User: The target is a KTSC domain-containing protein from Phyllobacteriaceae.

Target sequence: MGLFSTFFSPLKMAFTGTLVSQIDIPVSSGLTLSLRLKRDGYGKHYVVLAGFASGEYQYYRLELSEFADFASAVNAIDASIAANVRPPP

Starting minibinder: SQAEIDRILEEIERNMLRLDELMEDPDSSDDEIEETFAKIMENFEDLLKEVVKESGEEDEENVKHKLMFLRSIFRRFRRVFLFALRQRQ

This is the structural model for those sequences.
């Protein structure tokens, strides 16, 4: 991937694929996190994780197996929160 | 339409790869370099117009973010090109 063609990858992630489902999570400080299930032209499904804040945009493409790993990590952190962040009696 | 967006993206990819080749070759023509860059700028404008055309089916905030993102990529791409052109002397 050369100097100029490196700019193509984020264009591809932002503008290709058929959107199947989208869930947006507004978080503090004007950040929106977006989970997007997409299907490519061959019918293969994948996930795009997107983050939007004041002119800054991040996109991460995950194959379904990679997203499963991400989801497991999220669940593990959630369990750690339950174990380590004690409510007052 | 998504078909038109995909066609424009294919042109962008081809032209960016061509620009990589031209800029890496010290014997390449300045006219050909500038022509290829102008094609990419035209492709960005066409993509921008097509994204606006599709806006009637998407949430207004998502379209706004896509346009801001596209303009951000355009500015960075142009900046990198001008720097690379100067280094070529």
């Amino acid at each position: 991937m050369g100097l100029f063609s490196t700019f193509f990858s984020p264009l591809k992630m932002a503008f290709t694929g058929t959107l199947v489902s989208q869930i947006d999570i507004p978080v503090s400080s004007g950040l929106t996190l977006s989970l997007r299930l997409k299907r490519d032209g061959y019918g293969k499904h994948y996930v795009v994780l997107a983050g939007f804040a004041s002119g800054e945009y991040q996109y991460y493409r995950l194959e379904l197996s990679e997203f499963a790993d991400f989801a497991s990590a999220v669940n593990a952190i959630d369990a750690s929160i339950a174990a380590n962040v004690r409510p007052p009696p | 339409s998504q078909a038109e967006i995909d066609r424009i993206l294919e042109e962008i990819e081809r032209n960016m790869l061509r620009l990589d080749e031209l800029m890496e070759d010290p014997d390449s023509s300045d006219d050909e370099i500038e022509e290829t860059f102008a094609k990419i700028m035209e492709n960005f404008e066409d993509l921008l117009k097509e994204v606006v055309k599709e806006s009637g089916e998407e949430d207004e905030e998502n379209v706004k973010h896509k346009l801001m993102f596209l303009r951000s990529i355009f500015r960075r791409f142009r900046r990198v090109f001008l720097f690379a052109l100067r280094q070529r002397q």

Reply: None of these binders has been made or tested; all structures and binding effects are predictions.

User: Do I12->M, M16->Y and L17->F render the binder less effective?

Reply: No, it is predicted to be about equally effective. In the binder's first helix, M12 still touches target F8, Y16 lies against target F4, S5, F7 and F8, and F17 meets target S5. These positions seem to tolerate other largely nonpolar side chains. The starting design remains the running best.

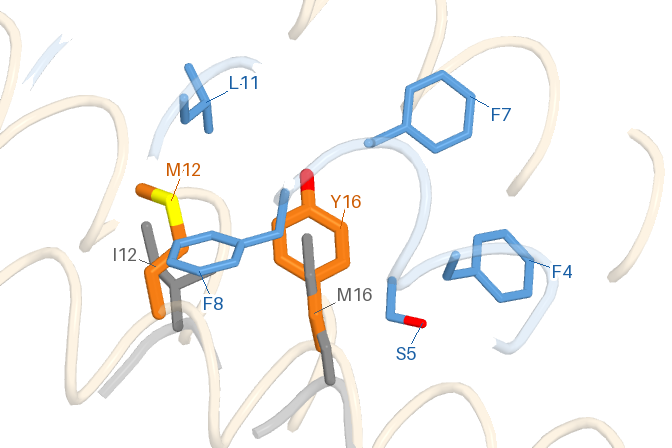
Binder M16->Y and I12->M near target F4, F7 and F8, with old side chains gray, new ones orange and target residues blue. These views use one predicted model apiece and draw its polar contacts as dashes; the description keeps to bonds found in a majority of the models.

User: Is the mutant with D20->Y, K66->W and M68->D going to bind worse?

Reply: Yes, far worse by prediction, with no reliable bound arrangement. Binder D20 normally hydrogen-bonds to the target backbone from G2 to S5, which tyrosine probably cannot reproduce. In the third helix, binder K66 touches target F15 and binder M68 only grazes target Y57. Any of the mutations could contribute.

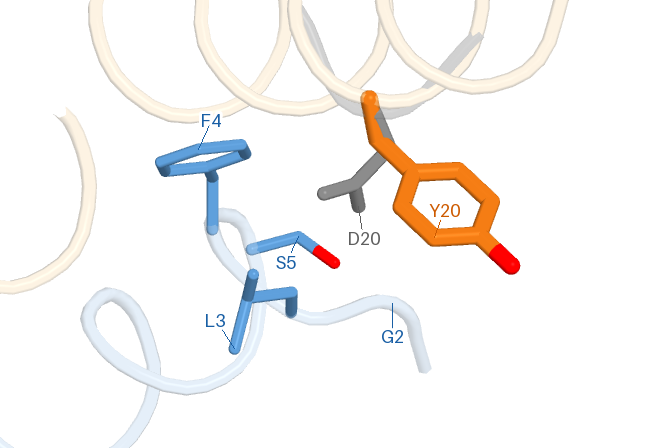
Binder D20->Y, overlaid on the earlier pose, beside target G2 to S5.

User: I only have budget for improvements. Does L19->Y with K66->M and F81->L qualify?

Reply: It doesn't; predicted binding goes down. Binder M66 keeps the contact with target F15, but Y19 moves from target F4 to L3, and binder L81 lacks the phenylalanine's steady contact with F4. Disturbing the nonpolar cover around that ring may be the cost.

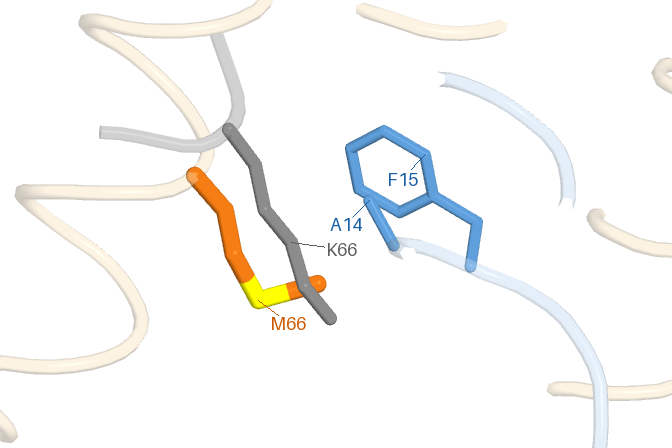
Binder K66->M beside target A14 and F15.

User: Any binding benefit from F77->N with F81->L?

Reply: None; the pair is a predicted liability. Binder F77 touches target F4 and F7, whereas the smaller, polar N77 reaches only F7. Binder L81 does retain F4 here. These target rings plausibly prefer large hydrophobic partners.

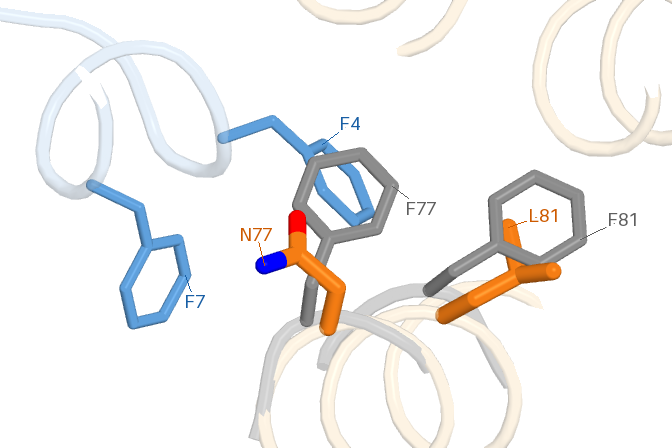
Binder F77->N and F81->L beside target F4 and F7.

User: Are E13->G, E21->R and H65->Q favourable together?

Reply: They are predicted to be about neutral, so the start remains the running best. Without a side chain, binder G13 hardly reaches target F8. Binder Q65 only brushes target D24 and F52, where histidine rested on F52. Binder position 21 has no lasting contact either way.

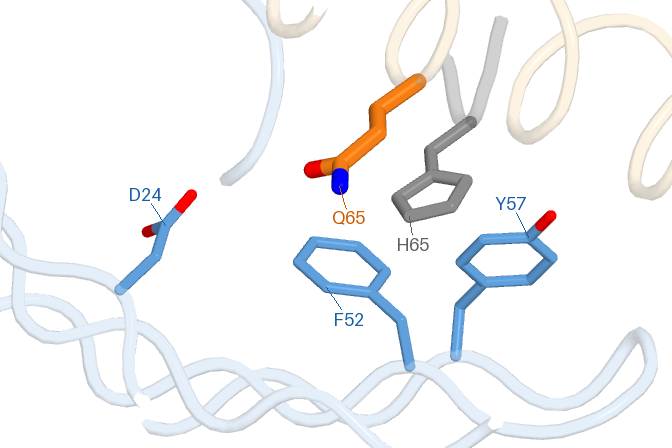
Binder H65->Q near target D24, F52 and Y57.

User: Does the mutant with H65->Q, F69->M and I73->Q still hold onto the target as well?

Reply: Yes, and even better in the prediction. Binder M69 keeps the phenylalanine's contacts with target P10, A14, F15, Y57 and Y59, adds L11, and hydrogen-bonds through its backbone to Y57. A flexible chain may fit better where the target's helix and strands meet. Binder Q65 and Q73 retain target F52 and L11 respectively. No mutation can take sole credit, and all carry forward in the new running best.

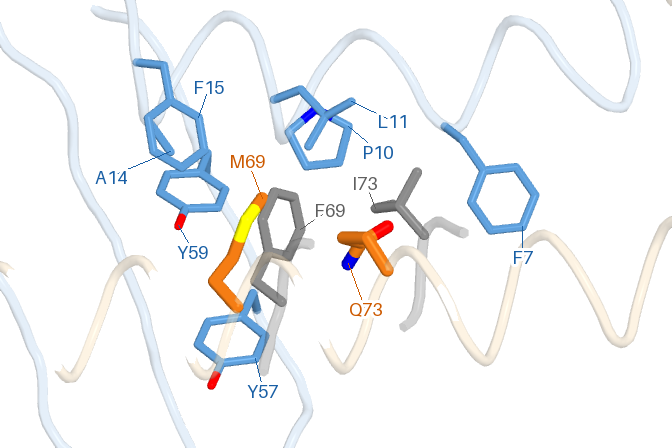
Binder F69->M and I73->Q among target L11, F15, Y57 and Y59.

User: Do L9->F and L17->Q make that binder less effective?

Reply: Yes, the predicted drop is large. Binder L9 nestles among target F8, L11 and F15. Phenylalanine loses F8 and extends toward target K12 and T16, suggesting a poor fit despite being hydrophobic. Binder Q17 also keeps little of leucine's contact with target S5.

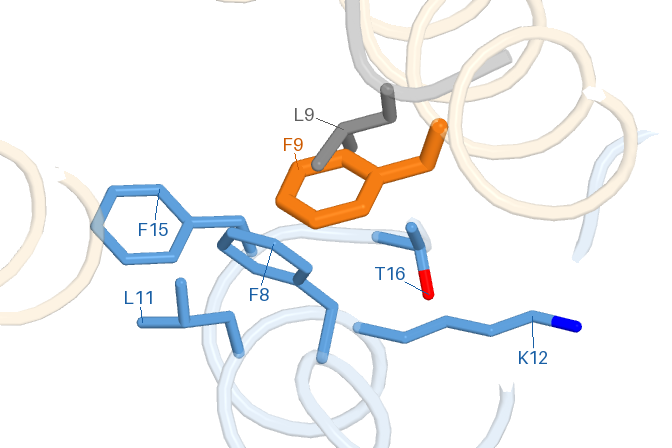
Binder L9->F near target F8, L11, K12, F15 and T16.

User: Will L9->H with L19->D bind worse?

Reply: Yes, it is modelled as far worse, and the binder shifts position. Its H9 leaves leucine's hydrophobic partners for target K12 and T16. Binder D19 still touches target F4, but puts a charge against a nonpolar ring, which is probably costly.

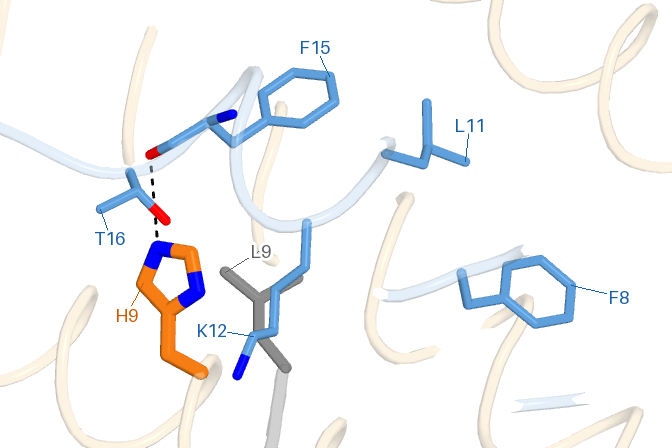
Binder L9->H near target F8, L11, K12, F15 and T16.

User: Does L19->F with M23->V and M68->V earn a place in my budget?

Reply: No, computed binding falls. Binder L19 and M23 both touch target F4; F19 turns to target L3 instead, and the shorter V23 makes no consistent contact. Binder position 68 still just skims target Y57. As with tyrosine, a ring at binder position 19 accompanies a lost F4 contact.

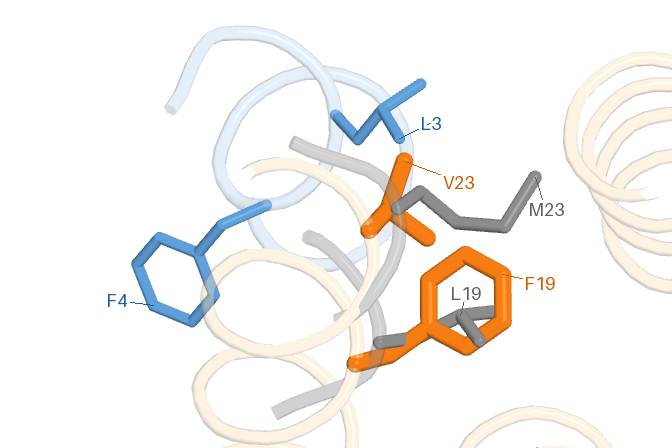
Binder L19->F and M23->V beside target L3 and F4.

User: Is there any benefit from K66->D with M68->D?

Reply: Yes, a predicted benefit, and this becomes the running best. Binder D66 keeps target F15, adds A14, forms a salt bridge with target R36 and hydrogen-bonds to target Y59. Swapping a positive charge for a negative one near arginine is a plausible explanation. Binder D68 remains at the fringe of target Y57, though its contribution isn't isolated.

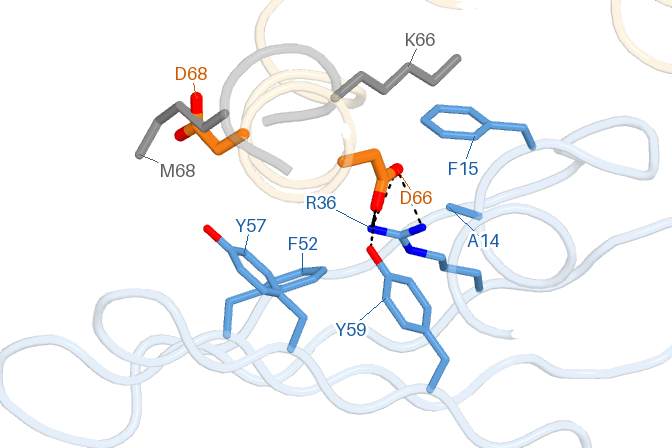
Binder K66->D and M68->D near target R36, Y57 and Y59.

User: Is E13->R with F81->N and A84->L a favourable change?

Reply: No, it is predicted to be strongly unfavourable. Binder R13 still meets target F8, but N81 only grazes target L3 and F4, and L84 loses alanine's faint contact with them. Giving up the binder's ring against F4 may matter, although its contacts with target F15 also change.

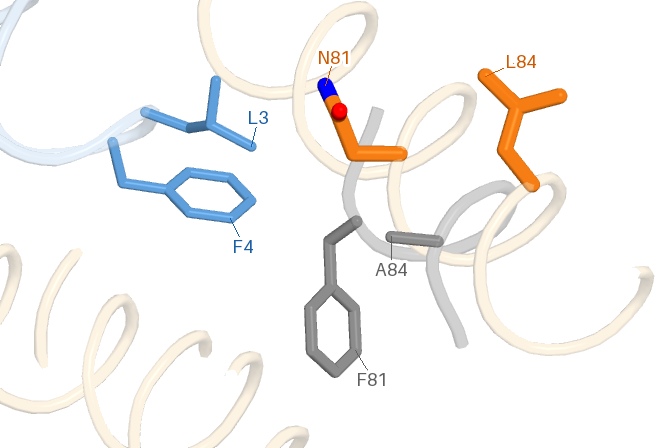
Binder F81->N and A84->L near target L3 and F4, with the old binder overlaid on the new pose.

User: With K49->E, D59->P and R76->K, does the binder hold on as well as before?

Reply: Yes, and the prediction is better still, making this the running best. Binder K76 keeps arginine's contact with target F7, and adds a hydrogen bond to the target's G55 backbone and a salt bridge with its E56. The charge is unchanged, so geometry may be responsible. Binder Q65 also gains hydrogen bonds to target Q22 and D24. Binder positions 49 and 59, the latter in a loop, make no steady contact but could act indirectly.

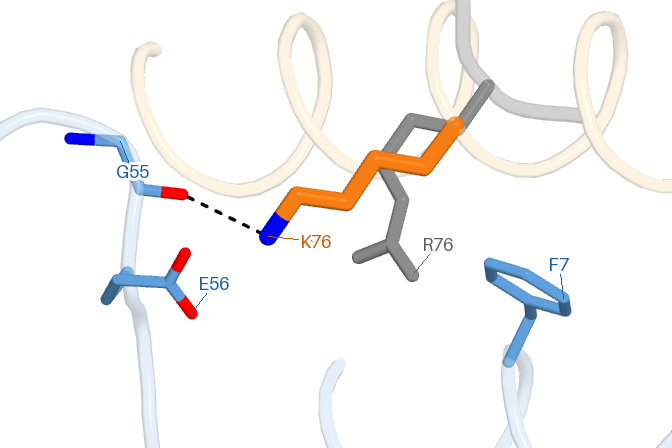
Binder R76->K near target F7, G55 and E56.

User: Do M16->E, L19->M and F77->K leave the binder less effective?

Reply: Yes, much less, according to the prediction. Binder M16 spans target F4, S5, F7 and F8, while E16 retains only F4. Binder K77 loses phenylalanine's packing against F4 and F7, though M19 keeps F4. Charges probably suit this aromatic patch poorly.

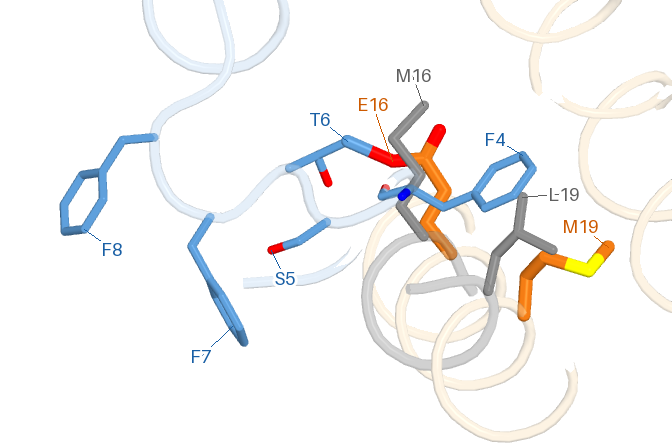
Binder M16->E and L19->M near target F4, F7 and F8.

User: Is the mutant with L9->A and F77->M going to bind worse?

Reply: Yes, weaker binding is expected. Binder M77 preserves contact with target F4 and F7, but A9 loses target L11 and F15 and scarcely reaches F8. Alanine seems too small to fill leucine's space.

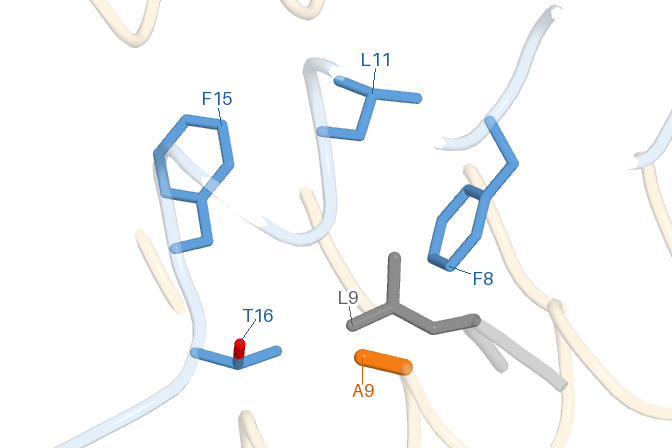
Binder L9->A near target F8, L11 and F15.

User: Does E13->K with D66->G qualify as an improvement?

Reply: It doesn't; modelled binding declines. Binder K13 keeps target F8 and adds F4, but G66 gives up the salt bridge to target R36 and the hydrogen bond to target Y59. That fits a useful role for aspartate, though glycine may also loosen the binder's helix.

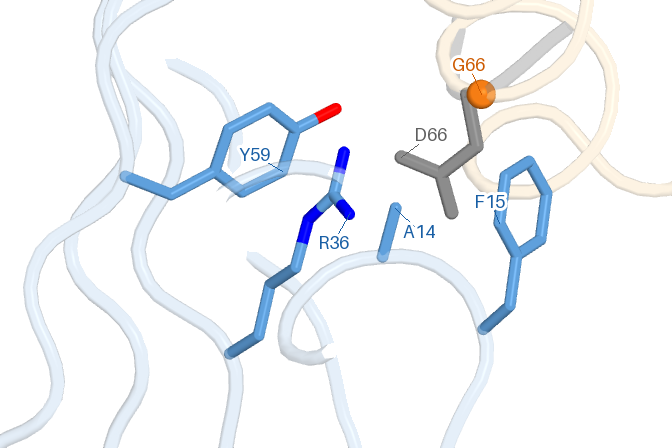
Binder D66->G near target F15, R36 and Y59.

User: Any benefit from D20->N, Q65->A and S72->A?

Reply: None; they are predicted to weaken binding. Binder N20 keeps the backbone hydrogen bond to target F4 but loses aspartate's bonds to L3 and S5. A negative charge probably suits the exposed backbone amides at the start of that target helix. Binder A65 still touches target F52 but cannot make glutamine's bonds to target Q22, D24 and R36. Binder A72 stays against target Y57.

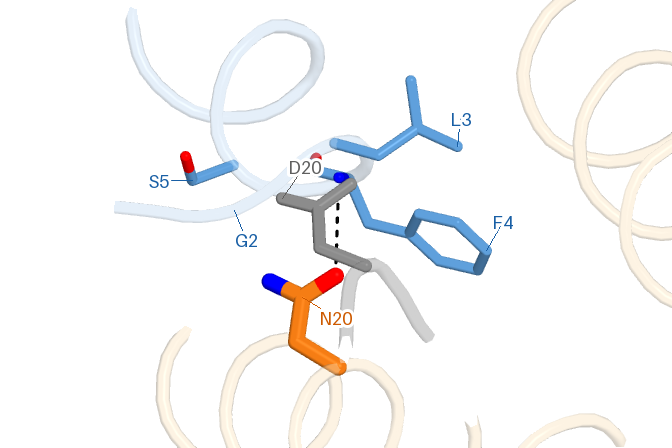
Binder D20->N beside target G2 to S5.

User: Would Q2->N, E13->H and L47->D be favourable?

Reply: No, the computed effect is severely unfavourable. The shorter binder N2 loses glutamine's hydrogen bond to the target's F15 backbone, and D47, in the second helix, loses leucine's contact with F15. A charge there might also disturb the binder's core. Binder H13 keeps target F8 and adds K12.

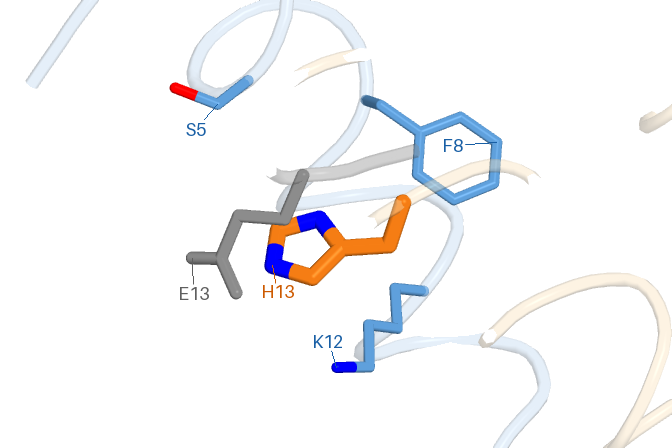
Binder E13->H near target S5, F8 and K12.

User: Does the mutant with Q2->E, I5->A and M69->I keep its hold?

Reply: No, its predicted hold is far weaker. Binder E2 trades the target's F15 backbone for T18, and A5 loses a marginal F15 contact. Binder I69 keeps target Y57 and Y59 and adds F52, but loses P10 and L11. Branched isoleucine may lack the reach to bridge the target's helix and strands.

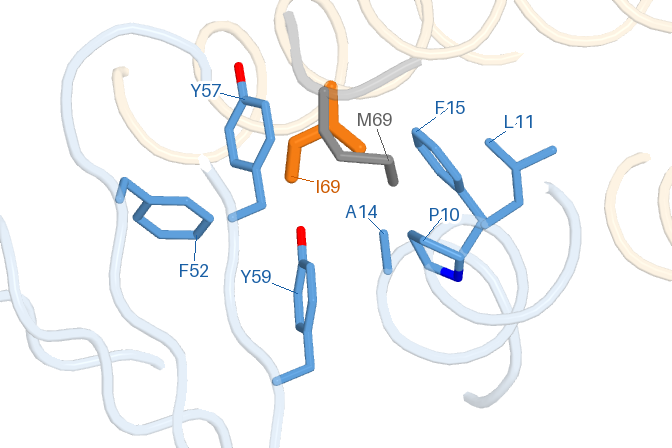
Binder M69->I among target P10, L11, F52, Y57 and Y59.

User: Do L9->V and L17->V render the binder less effective?

Reply: Yes, less effective in the prediction. Binder V9 keeps target F8 but exchanges L11 and F15 for K12 and T16, while V17 hardly reaches target S5. Valine is shorter than leucine and less suited to helices, and either could matter.

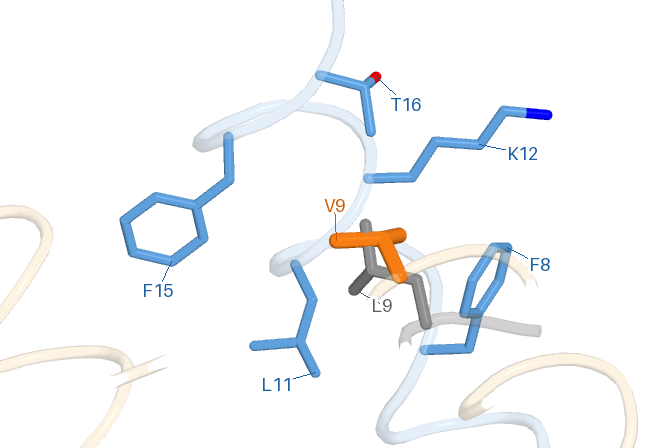
Binder L9->V near target F8, L11, K12, F15 and T16.

User: Which design is best overall?

Reply: The one carrying K49->E, D59->P, H65->Q, K66->D, M68->D, F69->M, I73->Q and R76->K. It is predicted to bind far better than the start, with a confidently modelled interface.

Final sequence: SQAEIDRILEEIERNMLRLDELMEDPDSSDDEIEETFAKIMENFEDLLEEVVKESGEEPEENVKQDLDMLRSQFRKFRRVFLFALRQRQ

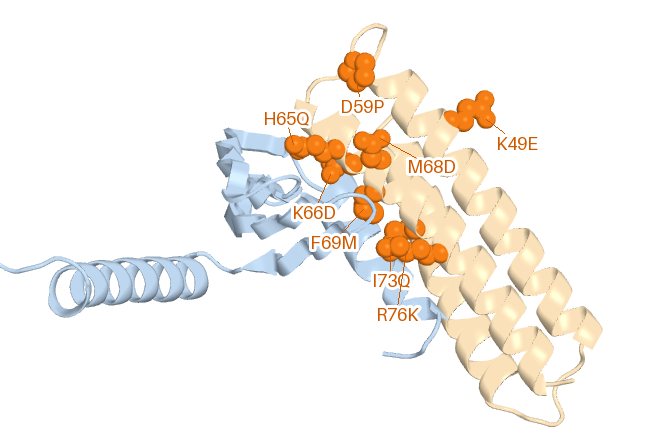
The final complex, with the target pale blue, the binder pale orange and side chains that differ from the start as orange spheres.

User: What does this target want from a binder?

Reply: The predictions favour hydrophobic cover for target F4, F7, F8, L11 and F15, supplied by binder L9, M16, L19, M23, L47, F77 and F81. Shape seems important: every mutant replacing binder L9 fares worse, whereas binder position 16 tolerates tyrosine. Flexible binder M69 links the target's helical face to its Y57 and Y59.

Around that patch, they favour matched polar groups. Binder D20 meets the target backbone from L3 to S5, and binder Q2 the backbone of target F15. Binder Q65 hydrogen-bonds to target Q22, D24 and R36, while binder D66 and K76 pair with target R36 and E56 respectively.

Because the mutations come in groups, individual roles remain inferences. Still, the predictions argue against charged or small polar side chains in the hydrophobic patch, rings at binder positions 9 and 19, and removing the aspartates at binder positions 20 and 66.